A tyrosine set among the leucines and valines of a helical surface, able both to hydrogen-bond and to offer a flat ring, marks this site on a bacterial HEAT repeat domain-containing protein. The binder is a nanobody, numbered sequentially along its chain. Every structure and outcome here is computed, with no binding measurement behind it.

The target: MGPFRETWTKAEVEAVIARGDPAELLYVPLVVSLDPPGRVWAEQICLRLAGHPSPDVRGNALLGLGHLARIFRSLHRRRVQPAIEAGLQDRDPGVRGHASSAAEDVAWYLGWVLAGREHTRGRPVCPR

The starting nanobody, our first running best: EVQLQASGGGLVQAGGSLRLSCAASRSVSSFFLMGWYRQAPGKQRELVASIFDNGLKIYPDSVKGRFAISRDNAENTVYLQMNSLKPEDTAVYYCNTIDYSFRDFWGQGTQVTVSS

Co-folded model of the target and the binder:
């Protein structure tokens, strides 16, 4: 059974983080980013986990930041962009894949230009 | 490697119901997260419902209480039951999965049109 049963609260998220079990933590970034209660709180949760030793946890944290870019069309660039760029250079290929997805989202929804992705434009709207 | 086939869309009057199906080419027990998204013309794609491997379900407020996501391991299928449909629900609906290697897979969309 995962860390959340039928619903979730901010307090439950903090309790899961405090327990520190990577098998539970990997749920947190996706839970908070799929239907976030607010941008600032959800972004900070994802940023707290984006440096986690477990590649599944930190990779999901980066994927969550991409979700937030789509939903809110705004993120704290000075904190978020370096986290995504670090993920693009991560030693773990799964983390690099999640970082690439997040980089595509921030490029498409926020118009950001990230280092090392000079031709990344996100999903095509009109192919011609 | 993972194929998702969404079906069940169509034209329905406001207040009506539809059930969407997403058939997967692998066991649905092999997915960490499964979900439905929708995109109306000129709008961004938005989450409609998701279900984690542990049964946790997430719905945005716009559909909460009207839509229900479920999965059937025997049929390798994820469902979206849509009730009390409104013209604002008109969109192309896409299913999506994330496996335990955290790779995204997307199905082709199915059109849902809700007429007044």
């Amino acid at each position: 059974m995962g860390p959340f049963r039928e619903t979730w609260t901010k307090a439950e998220v903090e309790a899961v983080i405090a327990r520190g079990d990577p098998a539970e933590l990997l749920y947190v970034p996706l839970v908070v980013s799929l239907d976030p209660p607010g941008r600032v709180w959800a972004e900070q949760i994802c940023l707290r986990l984006a440096g986690h030793p477990s590649p599944d946890v930190r990779g999901n944290a980066l994927l969550g930041l991409g979700h937030l870019a789509r939903i809110f069309r705004s993120l704290h660039r000075r904190r978020v962009q370096p986290a995504i760029e670090a993920g693009l250079q991560d030693r773990d290929p799964g983390v690099r894949g999640h970082a690439s997805s997040a980089a595509e989202d921030v490029a498409w929804y926020l118009g950001w230009v990230l280092a090392g992705r000079e031709h990344t434009r996100g999903r095509p709207v009109c192919p011609r | 490697e993972v194929q998702l086939q969404a079906s069940g869309g169509g034209l329905v009057q406001a207040g009506g119901s539809l059930r969407l199906s997403c058939a997967a080419s692998r066991s649905v027990s092999s997915f960490f997260l499964m979900g439905w998204y929708r995109q109306a013309p000129g709008k961004q794609r938005e989450l409609v419902a998701s279900i984690f491997d542990n049964g946790l379900k997430i719905y945005p407020d716009s559909v909460k209480g009207r839509f229900a996501i479920s999965r059937d391991n025997a049929e390798n299928t994820v469902y979206l039951q849509m009730n009390s449909l409104k013209p604002e629900d008109t969109a192309v609906y896409y299913c999506n999965t994330i496996d335990y290697s955290f790779r995204d897979f997307w199905g082709q969309g199915t059109q849902v049109t809700v007429s007044s």

## Positions 56 and 59

What happens when the binder's CDR2 takes L56→T and Y59→W? The variant comes out far behind in the prediction. L56 rests against the target's F4, E6 and T7, while Y59 only grazes its D35. The variant has no reliable placement on the target, and the loss cannot be assigned to either swap.

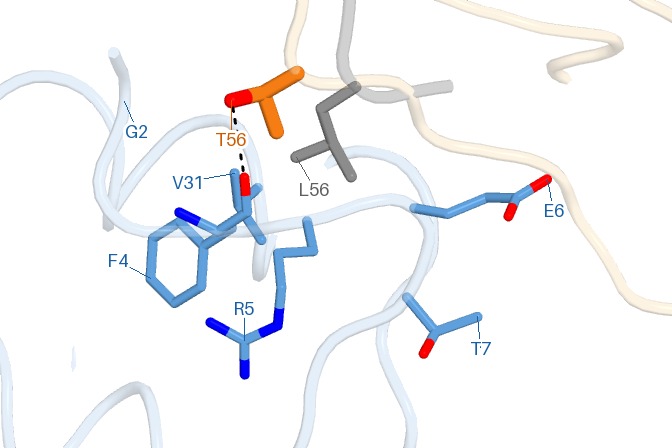
L56→T near target F4, E6 and T7, with the old side chain gray, the new one orange and target residues blue. These views use one predicted model apiece and draw its polar contacts as dashes; the description keeps to bonds found in a majority of the models.

## Glycine at 56

And L56→G alone? It is expected to hurt badly. Glycine leaves no side chain to meet the target's F4, and no dependable pose emerges. Lost nonpolar contact and a looser loop are both plausible causes.

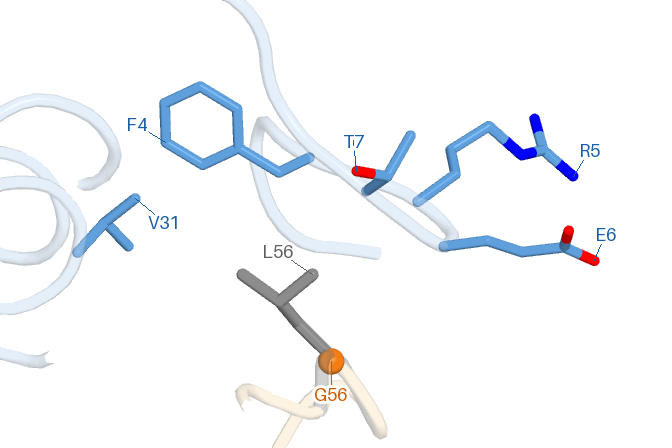
L56→G near target F4, E6 and T7, overlaid on the earlier pose.

## Positions 53 and 56

How do D53→S and L56→V fare in CDR2? They fall far behind in the prediction. D53 hydrogen-bonds to the target's Y27 and lies against it. Both replacements are shorter and may not reach their partners, though the pose is too uncertain to tell.

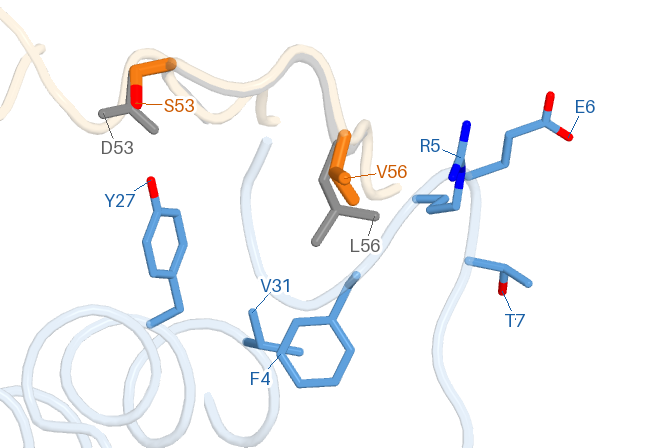
D53→S and L56→V near target F4, E6 and Y27, overlaid on the earlier pose.

## Glycine at 33

Can CDR1 accept L33→G? The prediction puts it far behind. The binder's leucine meets the target's L34, a pairing that shelters both from water. Glycine presumably leaves a gap, and the complex is no longer modelled with confidence.

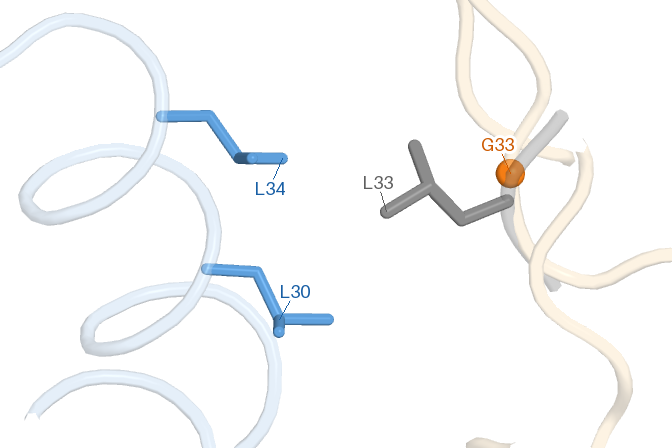
L33→G beside target L30 and L34.

## Positions 52 and 53

What of F52→M with D53→W in CDR2? The pair is expected to hurt greatly. F52 spreads its ring across the target's Y27, L30, V31 and L34. Methionine lacks that flat face, and tryptophan puts bulk where a carboxylate bonds to Y27. Either could explain why no convincing pose appears.

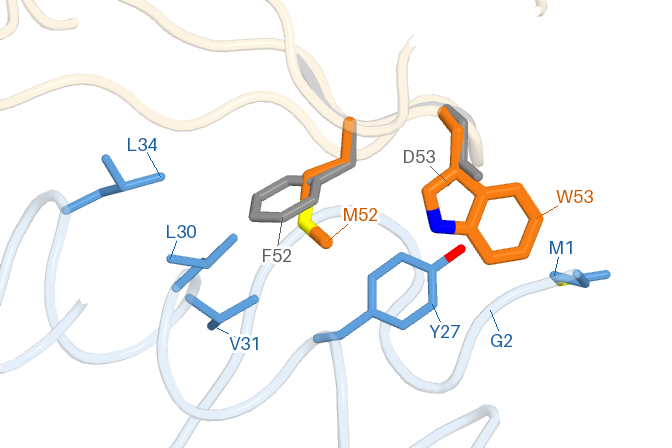
F52→M and D53→W near target Y27, L30, V31 and L34, overlaid on the earlier pose.

## Glutamate at 104

Does D104→E in CDR3 make a difference? It comes out ahead in the prediction and joins the running best. The aspartate brushes the target's S101, whereas the longer glutamate, with the same charge, brushes its L63. Such faint contacts do not explain the gain.

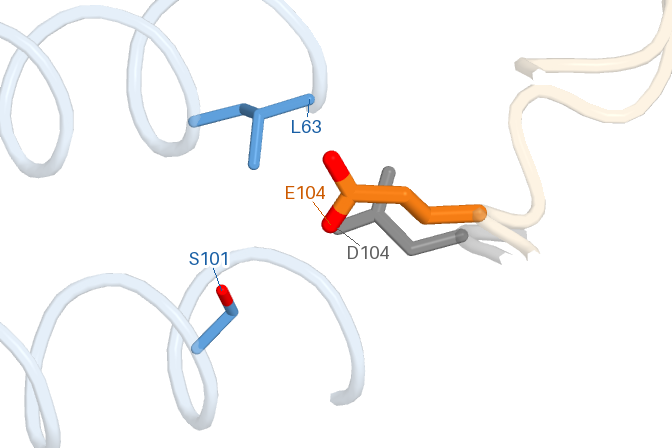
D104→E near target L63 and S101.

## Positions 100 and 102

Where do Y100→K and F102→R take CDR3? They are expected to help, and both are carried forward alongside E104. Neither residue at 100 holds a steady contact. F102 lies against the target's L26, D56 and N60. Arginine instead lies along P55, D56 and H98, keeps the backbone hydrogen bond to H98, and forms salt bridges with D56 and D92.

Elsewhere, the binder's N54 gains target Y27 and its I98 gains L63, while its L56 leaves T7. Positive charge meeting an acidic patch is the likeliest benefit, but this variant cannot separate the swaps.

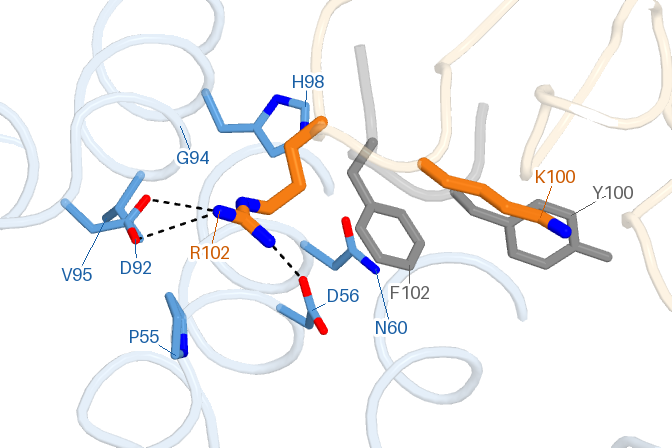
F102→R and Y100→K, with target P55, D56, D92 and H98.

## Positions 33 and 59

Now what about L33→I in CDR1 with Y59→W in CDR2? This variant lands far behind the running best in the prediction. L33 by now touches both L30 and L34 of the target, and isoleucine keeps only L30. Tryptophan, like tyrosine, merely skims D35. The binder's I58 gains V31, but its W106 loses C126 and P127. Losing L34 would fit the glycine result, although W59 may share the blame.

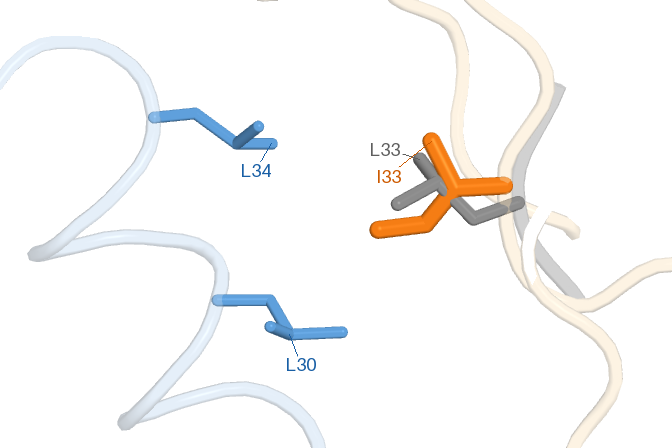
L33→I beside target L30 and L34.

## Positions 53 and 58

How does CDR2 respond to D53→N and I58→N? A large setback is predicted. N53 preserves the hydrogen bond to the target's Y27, but polar N58 gives up isoleucine's contact with L34 and only grazes E6 and D35. The binder's L56 picks up R5, while its R45 loses a backbone hydrogen bond to R70 and its R102 fits less closely against P55 and D56. Uncovering L34 is a reasonable suspect, though neither swap is tested alone.

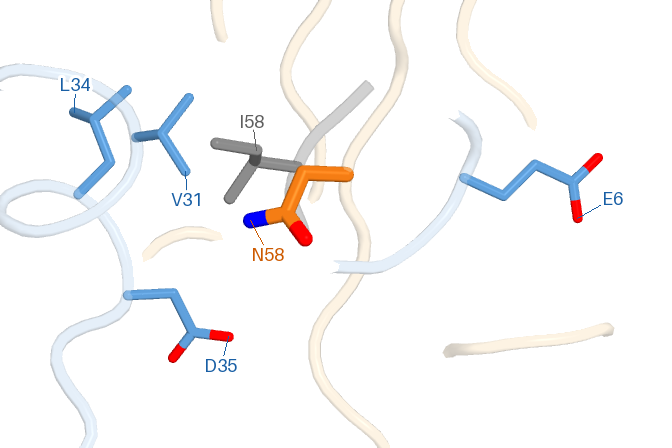
I58→N among target E6, V31, L34 and D35.

## Positions 32 and 53

What follows from F32→E in CDR1 and D53→T in CDR2? Together they are expected to hurt severely, leaving no trustworthy pose. F32 covers the target's L26, Y27 and L30, a greasy surface where burying a charge should be costly. Threonine may also miss the bond to Y27, so the cause remains open.

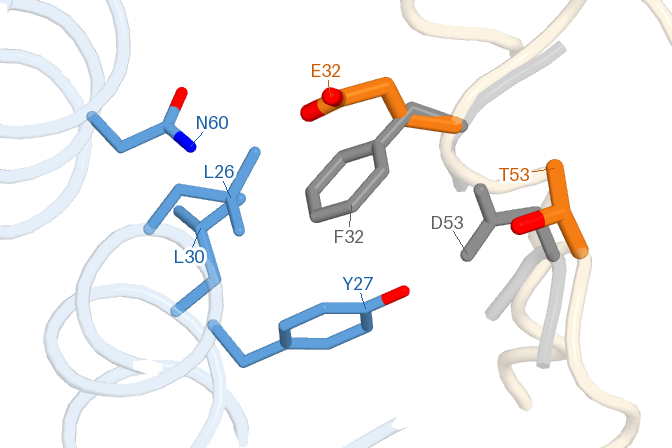
F32→E and D53→T near target L26, Y27 and L30, overlaid on the earlier pose.

## Isoleucine at 56

Is L56→I, an exchange of isomers, any different from the other swaps here? It too comes out far behind in the prediction. Isoleucine keeps the target's F4 and adds Y27, so the contacts offer no explanation. Like threonine and valine it branches next to the backbone, while glycine has no side chain at all; perhaps this loop needs leucine's particular shape.

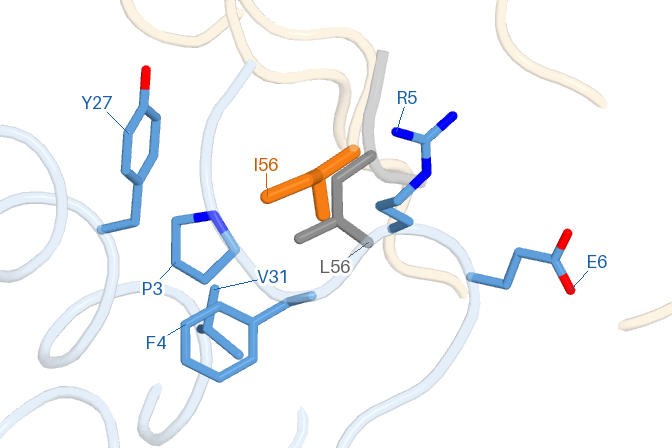
L56→I near target F4 and Y27.

## Tryptophan at 98

What does I98→W do in CDR3? It is expected to do considerable harm. Tryptophan retains the target's L63 and adds H98, and the binder's I58 and R102 gain contacts with D35 and the P55 backbone. Yet its F52 loses L34, N54 loses Y27, and R45 loses its bond to R70. The large ring probably shifts the whole nanobody, trading established contacts for new ones.

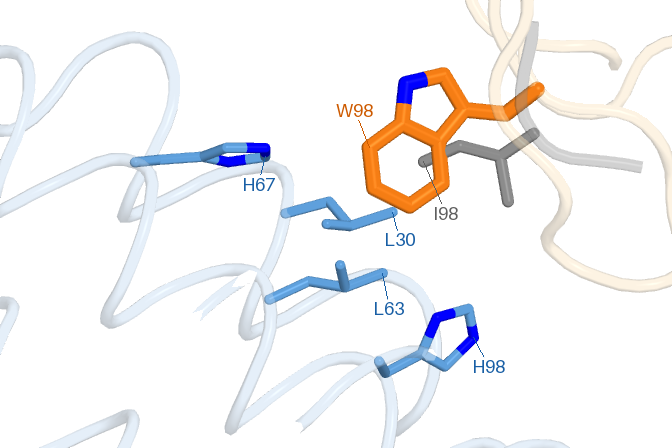
I98→W near target L30, L63 and H98.

## Histidine at 102

How does R102→H compare? It comes out behind in the prediction, though less dramatically. Histidine hydrogen-bonds to the target's D56 and N60 and keeps the contacts with H98, but the salt bridges to D56 and D92 vanish, as does the contact with P55. The binder's W106 also loses P127. Histidine and the original phenylalanine both lack a dependable positive charge, which supports the case for arginine.

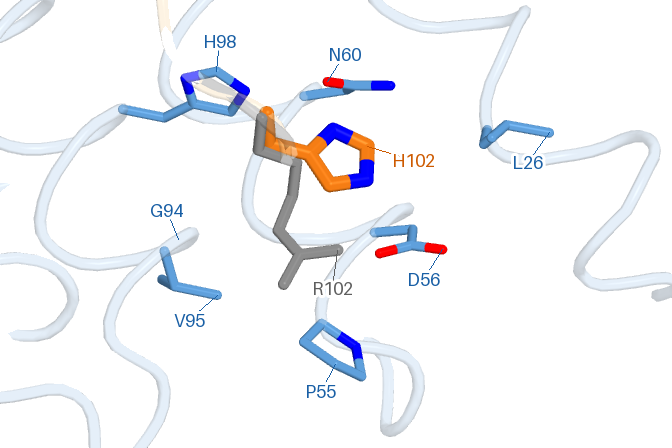
R102→H near target P55, D56, N60 and H98.

## Threonine at 50

What does one added methyl group, S50→T in CDR2, bring? A steep drop in the prediction. Serine scarcely reaches the target's L34, while threonine presses against it. Meanwhile the binder's L33 loses L34 and its R45 loses the bond to R70, suggesting that the methyl crowds an already filled space.

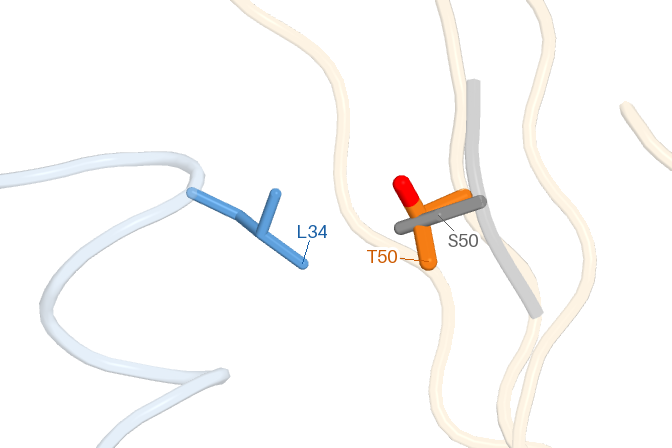
S50→T beside target L34.

## Serine at 52

How does F52→S fare by itself? It falls far behind in the prediction, with no credible pose. A small polar side chain cannot cover the target's Y27, L30, V31 and L34 as the ring does. With the methionine variant, this suggests that the patch favors a broad nonpolar face.

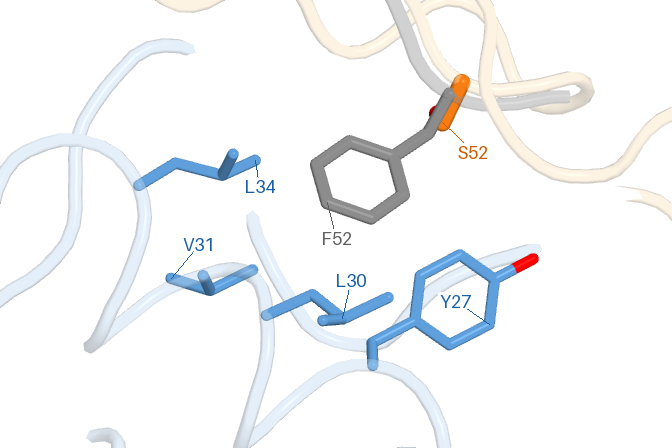
F52→S near target Y27, L30, V31 and L34, overlaid on the earlier pose.

## What the target asks for

The best design overall carries Y100→K, F102→R and D104→E. It comes out far ahead of the start in the prediction, with a confidently modelled interface.

Its sequence: EVQLQASGGGLVQAGGSLRLSCAASRSVSSFFLMGWYRQAPGKQRELVASIFDNGLKIYPDSVKGRFAISRDNAENTVYLQMNSLKPEDTAVYYCNTIDKSRREFWGQGTQVTVSS

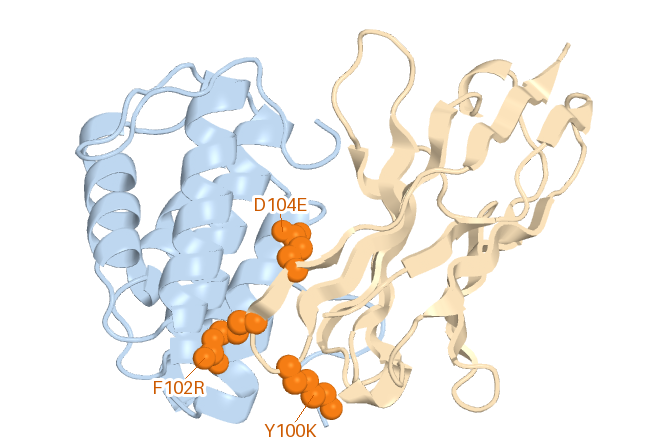
The final complex, target pale blue and binder pale orange, with side chains that differ from the start as orange spheres.

The predictions favor a closely fitted nonpolar cover for the target's L26, Y27, L30, V31 and L34: binder rings at F32 and F52, and aliphatic side chains at L33, L47 and I58. They favor leucine at 56 against target F4, a small serine at 50, and isoleucine over tryptophan at 98 against target L63. The binder's D53 supplies a hydrogen bond to Y27, though it is never changed alone.

At the target's acidic D56 and D92, the predictions favor a long, positive side chain, R102. E104 is preferred for unclear reasons, and K100 has no demonstrated role. In the framework, Q44 and R45 bond to target R70, Q44 also to R73, while Q39, Y94 and W106 meet the tail from C126 to R128; none of these is varied.

The predictions argue against stripping side chains from the nonpolar patch, making them polar, or adding bulk at 50 and 98. Even an isomer or a single methyl can be costly here, and a new contact is worth little if it displaces those already in place.